User: The target is a DUF255 domain-containing protein: MRKLLLIALLATLSFAQSYKDFARDYGYETVYSVAFAKAKKEKKPILMVQVTNYCPWCRKLEKKVLAKEKINTDIHKRFIPLIVNREEAVLPKRFTTPIVPVTYIIDYKDDTKFTKIMGYKNKKDFAHLIK
The starting antibody Fv, numbered sequentially along each chain, is: VH: EVQLVQSGAEVKKPGESLRISCKGSGYTFTNYTIEWVRQMPGKGLEWMGDIQPHFSDTTYSPSFQGHVTISADKSISTAYLQWSSLKASDTAMYYCARSGPGLRRYFSYWGQGTLVTVSS VL: DIVMTQTPLSLPVTPGEPASISCKSSQSLLDGNGIINNLTWYLQKPGQSPQLLIYWASNRFSGVPDRFSGSGSGTDFTLKISRVEAEDVGVYYCQNTRSYPFTFGQGTKLEIK

In silico complex, binder last:
């Protein structure tokens, strides 16, 4: 009975761990135009994470890196955080990517100026790369 | 209901300009891309280019770059395909289609087509 | 440019029998994560606009009958019709939807014998 309950909980957790659940729980925007308007108002760059459904490396980045208290606090202090699904998002074509996860750091004055972090990075490397 | 309604058939002479239209309804126009496809008489489908109306992001097939202009007026949910100087070889059926959002680049809905005839 | 090659170009069928159309791409249509095959199938019925049948190699679009199925990966793809009906006549196109330009196959004309 307890093992069946744990299996059911793990299956439920898989369904509940969509990028939208992450965005709600960690205060990320999910619409590019909204994030960009907020970025201009607050004069902060956008930190945009692109993901897709059924992406284990995307879920790992969310759980093992972005969800960590110190990184999450630093991200909210320095950036407008945005997470989007590559197959659903309405984005300028310059943010097209064949591989996810990818993290863009986008200038608030000119969204043609950006840098990007390709793929999964562990907590230490990710923190270094967004400095 | 998602619909793409194109402007009517055109009969033109070589050297004339032309703009044809594609009006989208039943969805948020700026959330999707409008694709343009040519079908020459008795031939297959050729991708011409597209526009994302929210950003006015255009992409052209190399075969059509410089020969046509793709634009949109998002205030009236309409995309345009335009020639500054038509040639007889532009005689074809022209379709618009909706793709997206995002990397969902399959063409989910198509307009009825606009027949363009260019003859001397 | 990714070249899309369809076989056969003409496909006469007896109603009620299966049909199969092959599409090969000159480059892989898998995305960079190896998850999505960006191959799309359309049907253009006589005198009509094309209509979407299958996206991402195997997903039926809304309203498409389940007698249509897509399979394949990478460079080799197949559209199958389990039992051909008279309304299935027309030209079938595969399309690269992975990268620009979004090239089409030559088309396969399905006809009733």
């Amino acid at each position: 009975m307890r093992k069946l309950l744990l299996i059911a909980l793990l299956a439920t957790l898989s369904f509940a761990q969509s990028y939208k659940d992450f965005a709600r729980d960690y205060g990320y925007e999910t619409v590019y135009s909204v994030a960009f308007a907020k970025a201009k108002k607050e004069k902060k760059p956008i930190l945009m994470v692109q993901v897709t459904n059924y992406c284990p490396w995307c879920r790992k980045l969310e759980k093992k890196v972005l969800a960590k208290e110190k990184i999450n606090t630093d991200i909210h202090k320095r950036f407008i955080p945005l997470i989007v699904n590559r197959e659903e998002a309405v984005l300028p074509k310059r943010f097209t990517t064949p591989i996810v996860p990818v993290t863009y750091i986008i200038d608030y004055k000119d969204d043609t100026k950006f840098t990007k972090i390709m793929g999964y990075k562990n907590k230490k490397d990710f923190a270094h790369l967004i400095k | 209901e998602v619909q793409l309604v194109q402007s009517g058939a055109e009969v033109k002479k070589p050297g004339e300009s032309l703009r044809i239209s594609c009006k989208g309804s039943g969805y948020t126009f700026t959330n999707y891309t409008i694709e343009w496809v040519r079908q020459m008489p008795g031939k297959g489908l050729e991708w011409m280019g597209d526009i994302q109306p929210h950003f006015s992001d255009t992409t052209y097939s190399p075969s059509f770059q410089g020969h046509v202009t793709i634009s949109a007026d998002k205030s009236i949910s309409t995309a345009y395909l335009q020639w500054s100087s038509l040639k007889a070889s532009d005689t074809a059926m022209y379709y618009c289609a909706r793709s997206g959002p995002g990397l969902r680049r399959y063409f989910s809905y198509w307009g009825q087509g606009t027949l363009v005839t260019v003859s001397s | 440019d990714i070249v899309m090659t369809q076989t056969p170009l003409s496909l006469p069928v007896t109603p009620g029998e299966p049909a199969s159309i092959s599409c090969k791409s000159s480059q892989s249509l898998l995305d960079g994560n190896g998850i999505i095959n960006n191959l799309t199938w359309y049907l253009q019925k006589p005198g009509q606009s094309p209509q979407l049948l299958i996206y991402w190699a195997s997903n039926r679009f809304s309203g498409v009958p389940d007698r249509f199925s897509g399979s394949g990966s990478g460079t080799d793809f197949t559209l199958k019709i389990s039992r051909v009906e008279a309304e299935d006549v027309g030209v079938y196109y595969c399309q690269n939807t992975r990268s620009y330009p979004f090239t089409f196959g030559q088309g396969t004309k399905l006809e009733i014998k």

Advisor: Every structure and binding outcome here is a prediction, with no experiment behind it.

User: What happens in the first trial, heavy F55V with light W56F?

Advisor: Predicted affinity decreases sharply. Heavy F55 in CDR-H2 lies against target Y32, V90, L91 and P92, while light W56 in CDR-L2 meets target E87. Valine may be too small for that hydrophobic patch, but the variant cannot be placed reliably and neither mutation is isolated. Both are dropped.

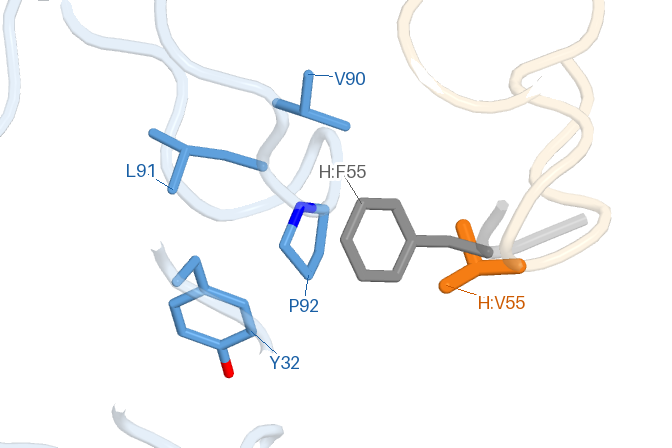
Heavy F55V is laid onto the earlier pose, with the old side chain gray, the new one orange and target Y32, V90, L91 and P92 blue. Dashes in these pictures mark polar contacts in a single prediction; only those that persist from model to model count as bonds in the text.

User: What about heavy Q52L with light N38F?

Advisor: The modelled interaction stays about the same, so neither is kept. Heavy Q52 grazes target V90, and leucine only grazes V90 and L91. Light position 38 in CDR-L1 has no lasting contact either way, while heavy R104 and light W56 lose their packing against target E87.

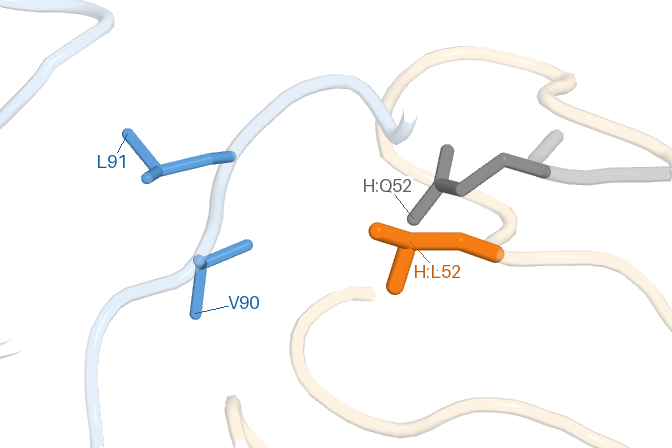
Heavy Q52L is shown with target V90 and L91.

User: And heavy H54L with heavy F55Y?

Advisor: Predicted affinity holds level, and the working design stays. Heavy position 54 trades a faint contact with target S33 for one with V90. Heavy Y55 keeps the phenylalanine's contacts and adds a hydrogen bond to the target V90 backbone, suggesting that either aromatic ring suits this patch.

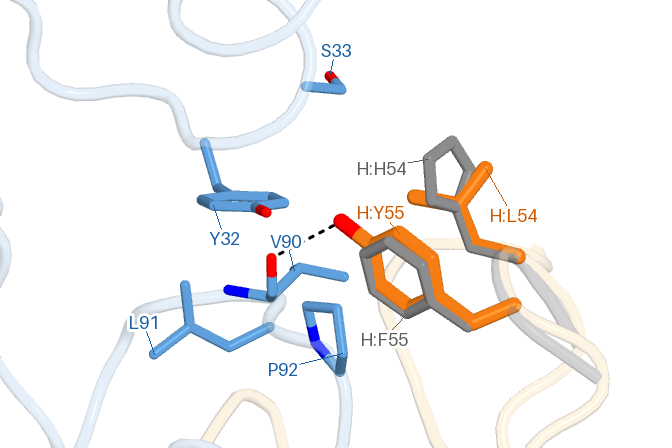
Heavy F55Y and H54L appear with target Y32, S33, V90, L91 and P92.

User: What does light Y100F do?

Advisor: The modelled interface is about as good, and the mutation is left out. Removing this CDR-L3 hydroxyl removes a hydrogen bond to target K93. That lysine also loses its salt bridge with heavy D50 and its bond to the heavy D57 backbone, but gains one to the heavy T58 backbone, which may compensate.

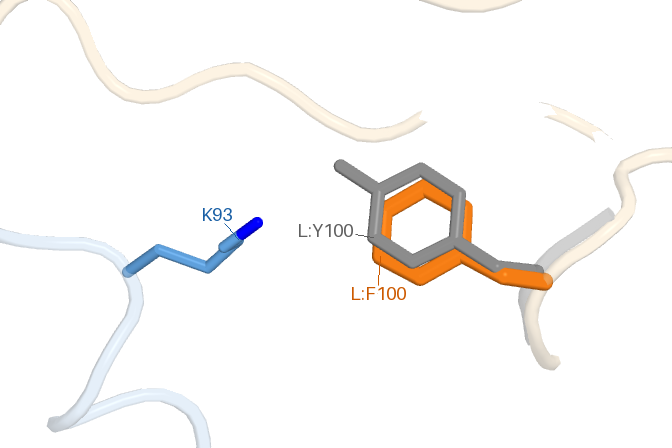
Light Y100F is shown with target K93.

User: How does heavy H54L with light I35N fare?

Advisor: The modelled interface improves, and both enter the working design. Heavy L54 again brushes target V90, while light position 35 in CDR-L1 shifts from skimming target T52 and Y54 to skimming N53 and Y54. Light N33 gains a hydrogen bond to target R86, although heavy R104 and light W56 lose contacts with E87. A polar side chain at light 35 may help settle its loop, but neither mutation is tested alone.

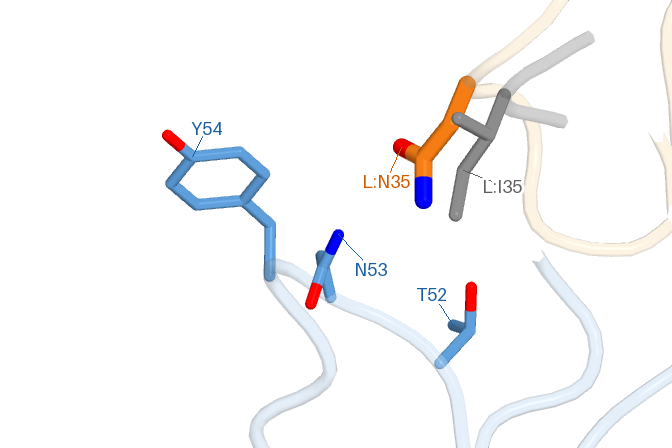
Light I35N appears with target T52, N53 and Y54.

User: What about heavy D57E with heavy P101H?

Advisor: Predicted affinity hardly moves, so neither is kept. Heavy E57 retains the aspartate's bond to the target K93 backbone and reaches R94 for a salt bridge. In CDR-H3, heavy H101 extends the proline's contact with target E88 to E87 and V90. These gains may be offset as that loop's backbone bonds rearrange and heavy F55 leaves target Y32.

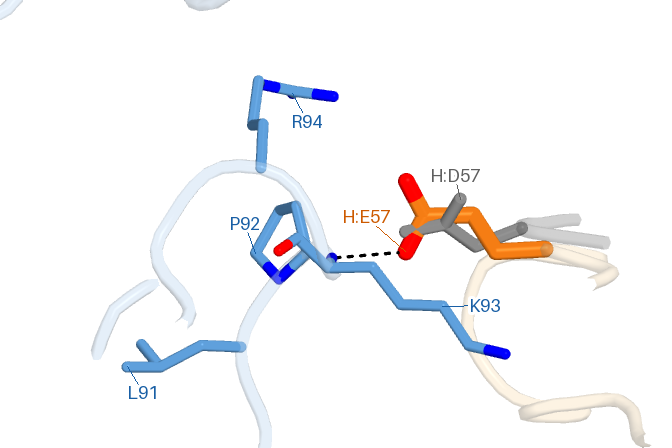
Heavy D57E is shown with target L91, P92, K93 and R94.

User: And heavy L54F with heavy D57E?

Advisor: This pair is predicted to destabilize the complex greatly and is dropped. Heavy F54 rests on target S33 instead of brushing V90. Heavy E57 forms no salt bridge with target R94 this time, and light Y100 loses its bond to target K93. The bulkier ring may shift CDR-H2, though the glutamate could also contribute.

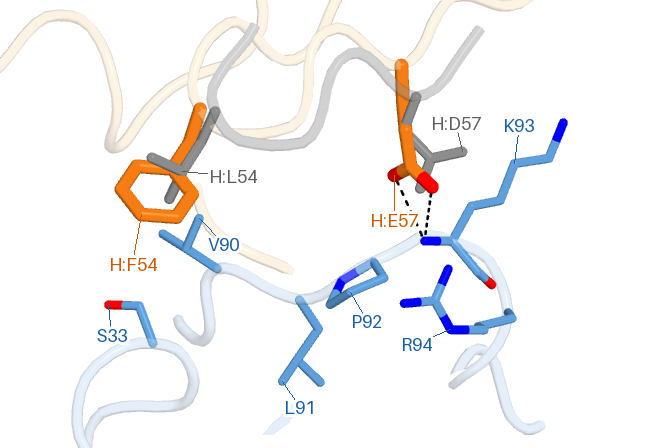
Heavy D57E and L54F appear with target S33 and V90 through R94.

User: What comes of heavy D57L with heavy P101L?

Advisor: The variant is far less likely to bind, by the model, and is discarded. Heavy D57 hydrogen-bonds with target K93 and heavy P101 sits against E88, but the leucines' contacts are unknown because no dependable arrangement emerges. Losing an acid near the lysine or the proline's shape could matter, although histidine is tolerated at heavy 101 alongside D57E.

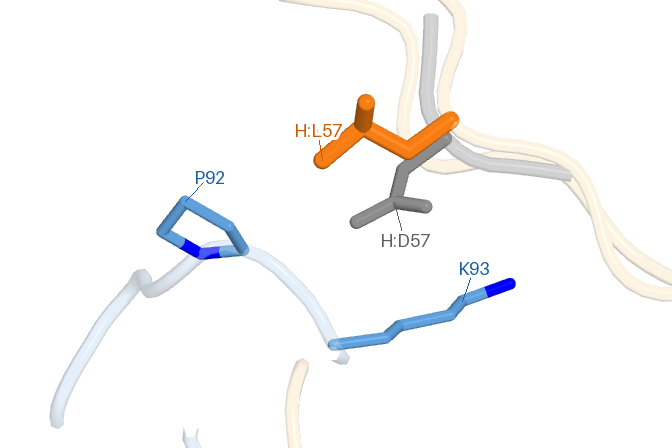
Heavy D57L is laid onto the earlier pose beside target P92 and K93.

User: How about heavy P101M with light N33Q?

Advisor: The modelled interaction gets much weaker, so both are dropped. Light N33 bonds to target R86 and the V100 backbone and touches I99, so the longer glutamine may overshoot. Methionine could equally disturb CDR-H3 near target E88. The new pose is too uncertain to tell.

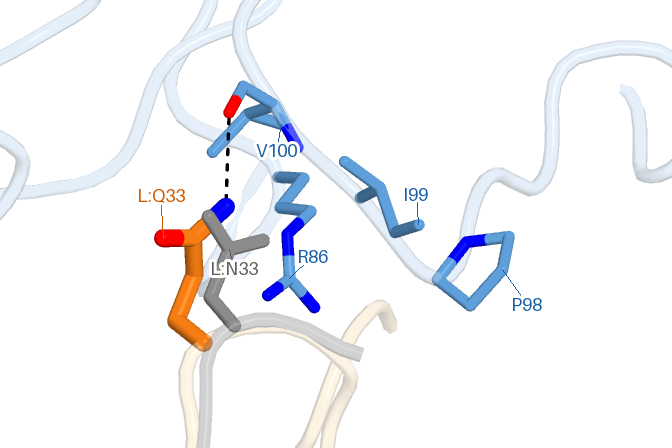
Light N33Q is shown with target R86, P98, I99 and V100.

User: What does heavy N31D do?

Advisor: Predicted affinity decreases, and asparagine stays. Both side chains lie against target V90 from CDR-H1, but heavy L103 loses its packing with target E87. A negative charge probably sits poorly against valine, with acidic target residues close by.

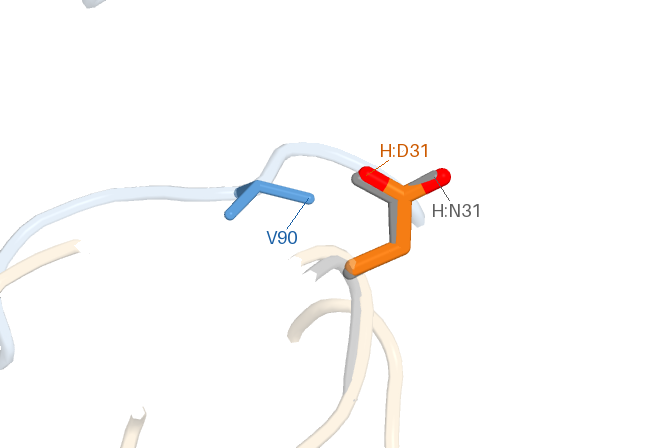
Heavy N31D appears with target V90.

User: And heavy T59Q with light G32D?

Advisor: The modelled interface deteriorates, and neither is kept. Heavy T59 hydrogen-bonds to target K93, which glutamine scarcely touches. Light D32 leans on target P98 without the glycine's backbone bond, light N33 loses target I99 and V100, and the heavy D57 backbone releases K93. Either larger side chain may spoil a close fit.

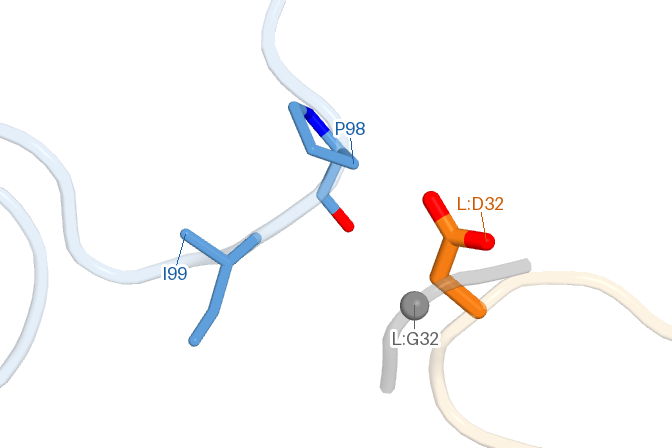
Light G32D is shown with target P98 and I99.

User: What about heavy T58I?

Advisor: Predicted affinity is essentially unchanged, so threonine stays. Both residues make only marginal contact with target K93, suggesting that this CDR-H2 side chain contributes little.

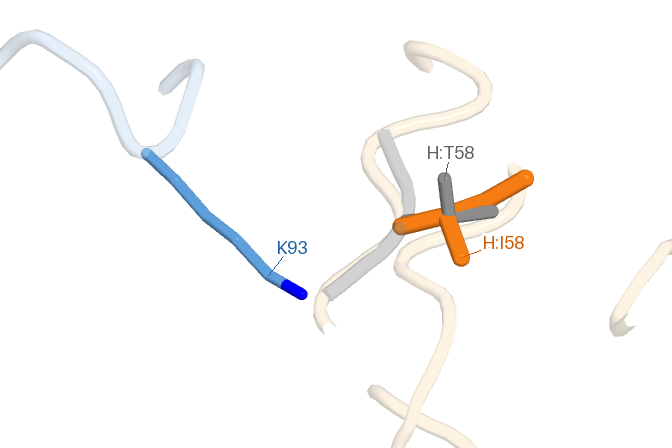
Heavy T58I appears with target K93.

User: How does light Y100H fare?

Advisor: Predicted affinity increases, and histidine joins the working design. Tyrosine bonds to and lies against target K93, whereas histidine has no persistent contact. The lysine gains a bond to the heavy T58 backbone but loses the heavy D50 salt bridge and the heavy D57 backbone bond. Phenylalanine causes the same exchange without benefit, so the contacts do not explain the gain.

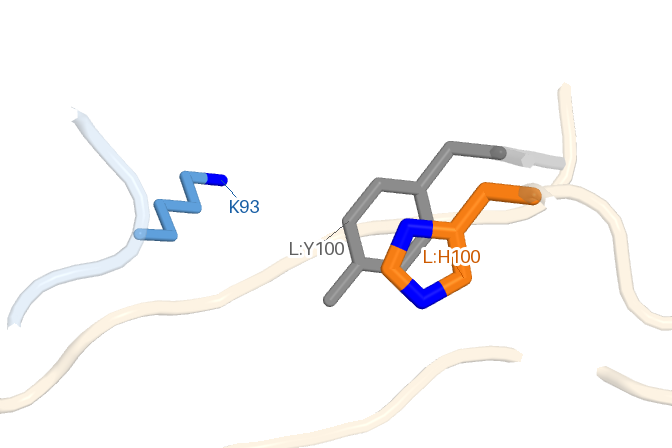
Light Y100H is shown with target K93.

User: What do heavy Q52L and light N38F do on this working design?

Advisor: The modelled interaction gets stronger, and both are carried forward. Heavy L52 now packs against target V90, which glutamine only grazes, while light position 38 still has no stable contact. The hydrophobic match is a plausible cause, though it is not isolated. Since this pair is neutral on the starting design, its benefit seems to depend on the mutations adopted in between.

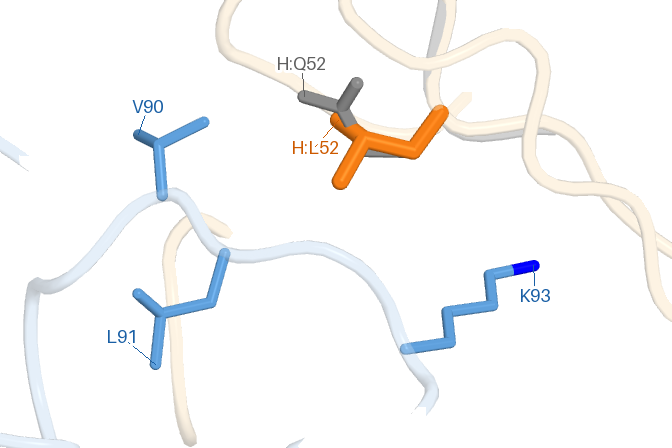
Heavy Q52L appears with target V90, L91 and K93.

User: What about light D31Y?

Advisor: The modelled interface deteriorates severely, so aspartate stays. Its salt bridge with target R86 gives way to tyrosine packing against R86 and P98 and bonding to the T97 backbone. Light G32 loses its bond to target P98, and light N33 loses R86 and I99. The small acid appears to anchor CDR-L1 in a way the ring cannot.

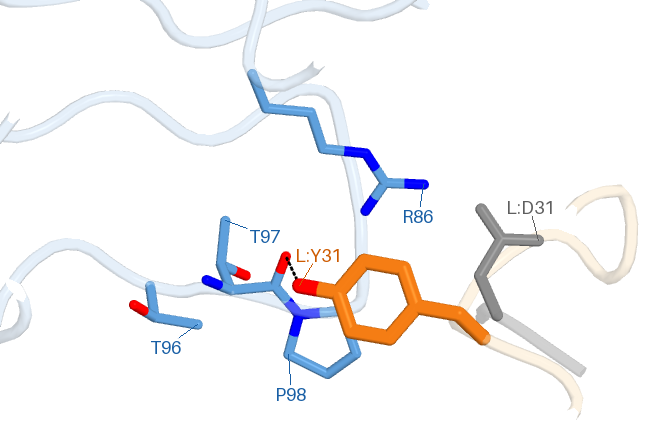
Light D31Y is shown with target R86, T96, T97 and P98.

User: And heavy T58I on this working design?

Advisor: The modelled interaction is about as strong as before, and the mutation is left out. Either side chain again only skims target K93.

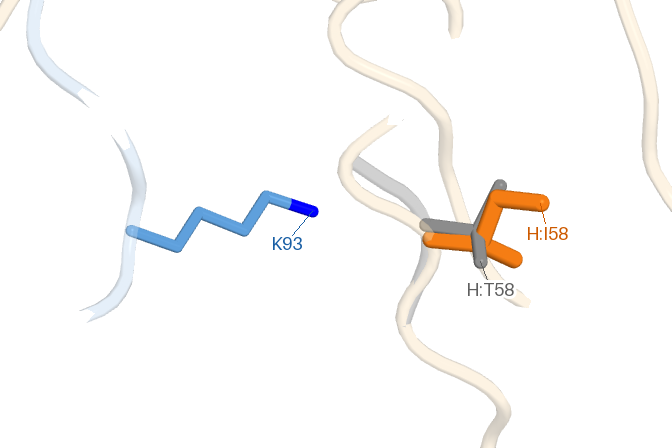
Heavy T58I is shown beside target K93.

User: Which design is best overall?

Advisor: The one with heavy Q52L and H54L and light I35N, N38F and Y100H. Its interface is confidently modelled, and its predicted affinity is far above that of the start: VH: EVQLVQSGAEVKKPGESLRISCKGSGYTFTNYTIEWVRQMPGKGLEWMGDILPLFSDTTYSPSFQGHVTISADKSISTAYLQWSSLKASDTAMYYCARSGPGLRRYFSYWGQGTLVTVSS VL: DIVMTQTPLSLPVTPGEPASISCKSSQSLLDGNGNINFLTWYLQKPGQSPQLLIYWASNRFSGVPDRFSGSGSGTDFTLKISRVEAEDVGVYYCQNTRSHPFTFGQGTKLEIK

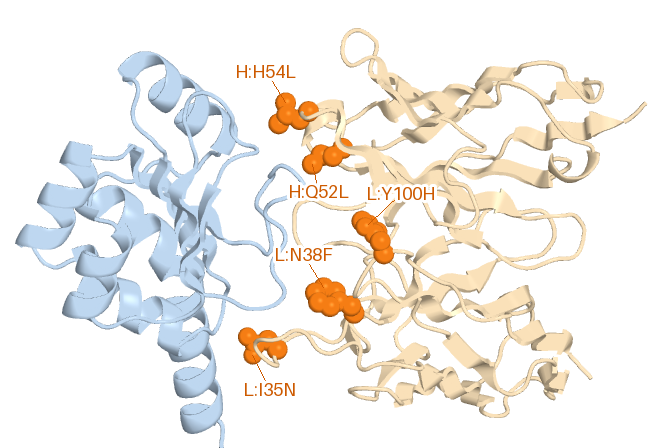
The whole final complex shows the target in pale blue, the binder in pale orange and the side chains that differ from the start as orange spheres.

User: What does this target want from a binder?

Advisor: The predictions favor an aromatic ring at heavy 55 over target Y32, V90, L91 and P92, with uncharged neighbors for V90 such as heavy L52 and N31. They favor acidic and small polar partners for target K93, supplied by heavy D50, D57 and T59, all bonded to it in the final model. In CDR-H3, heavy P101 rests on target E88, while heavy G102 and L103 pair backbone to backbone with target A89, R86 and E87.

On the light chain, they favor a compact, mostly polar CDR-L1: D31 for target R86, G32 for the target P98 backbone, N33 for target R86 and V100, and N35 for the target Y54 backbone, with I36 against target E87. Histidine is preferred at light 100, for unclear reasons.

The predictions argue against tyrosine at light 31 and aspartate at heavy 31. With less certainty, because they come only in pairs, they also disfavor heavy F55V, L54F, D57L, T59Q, P101L and P101M, and light G32D, N33Q and W56F.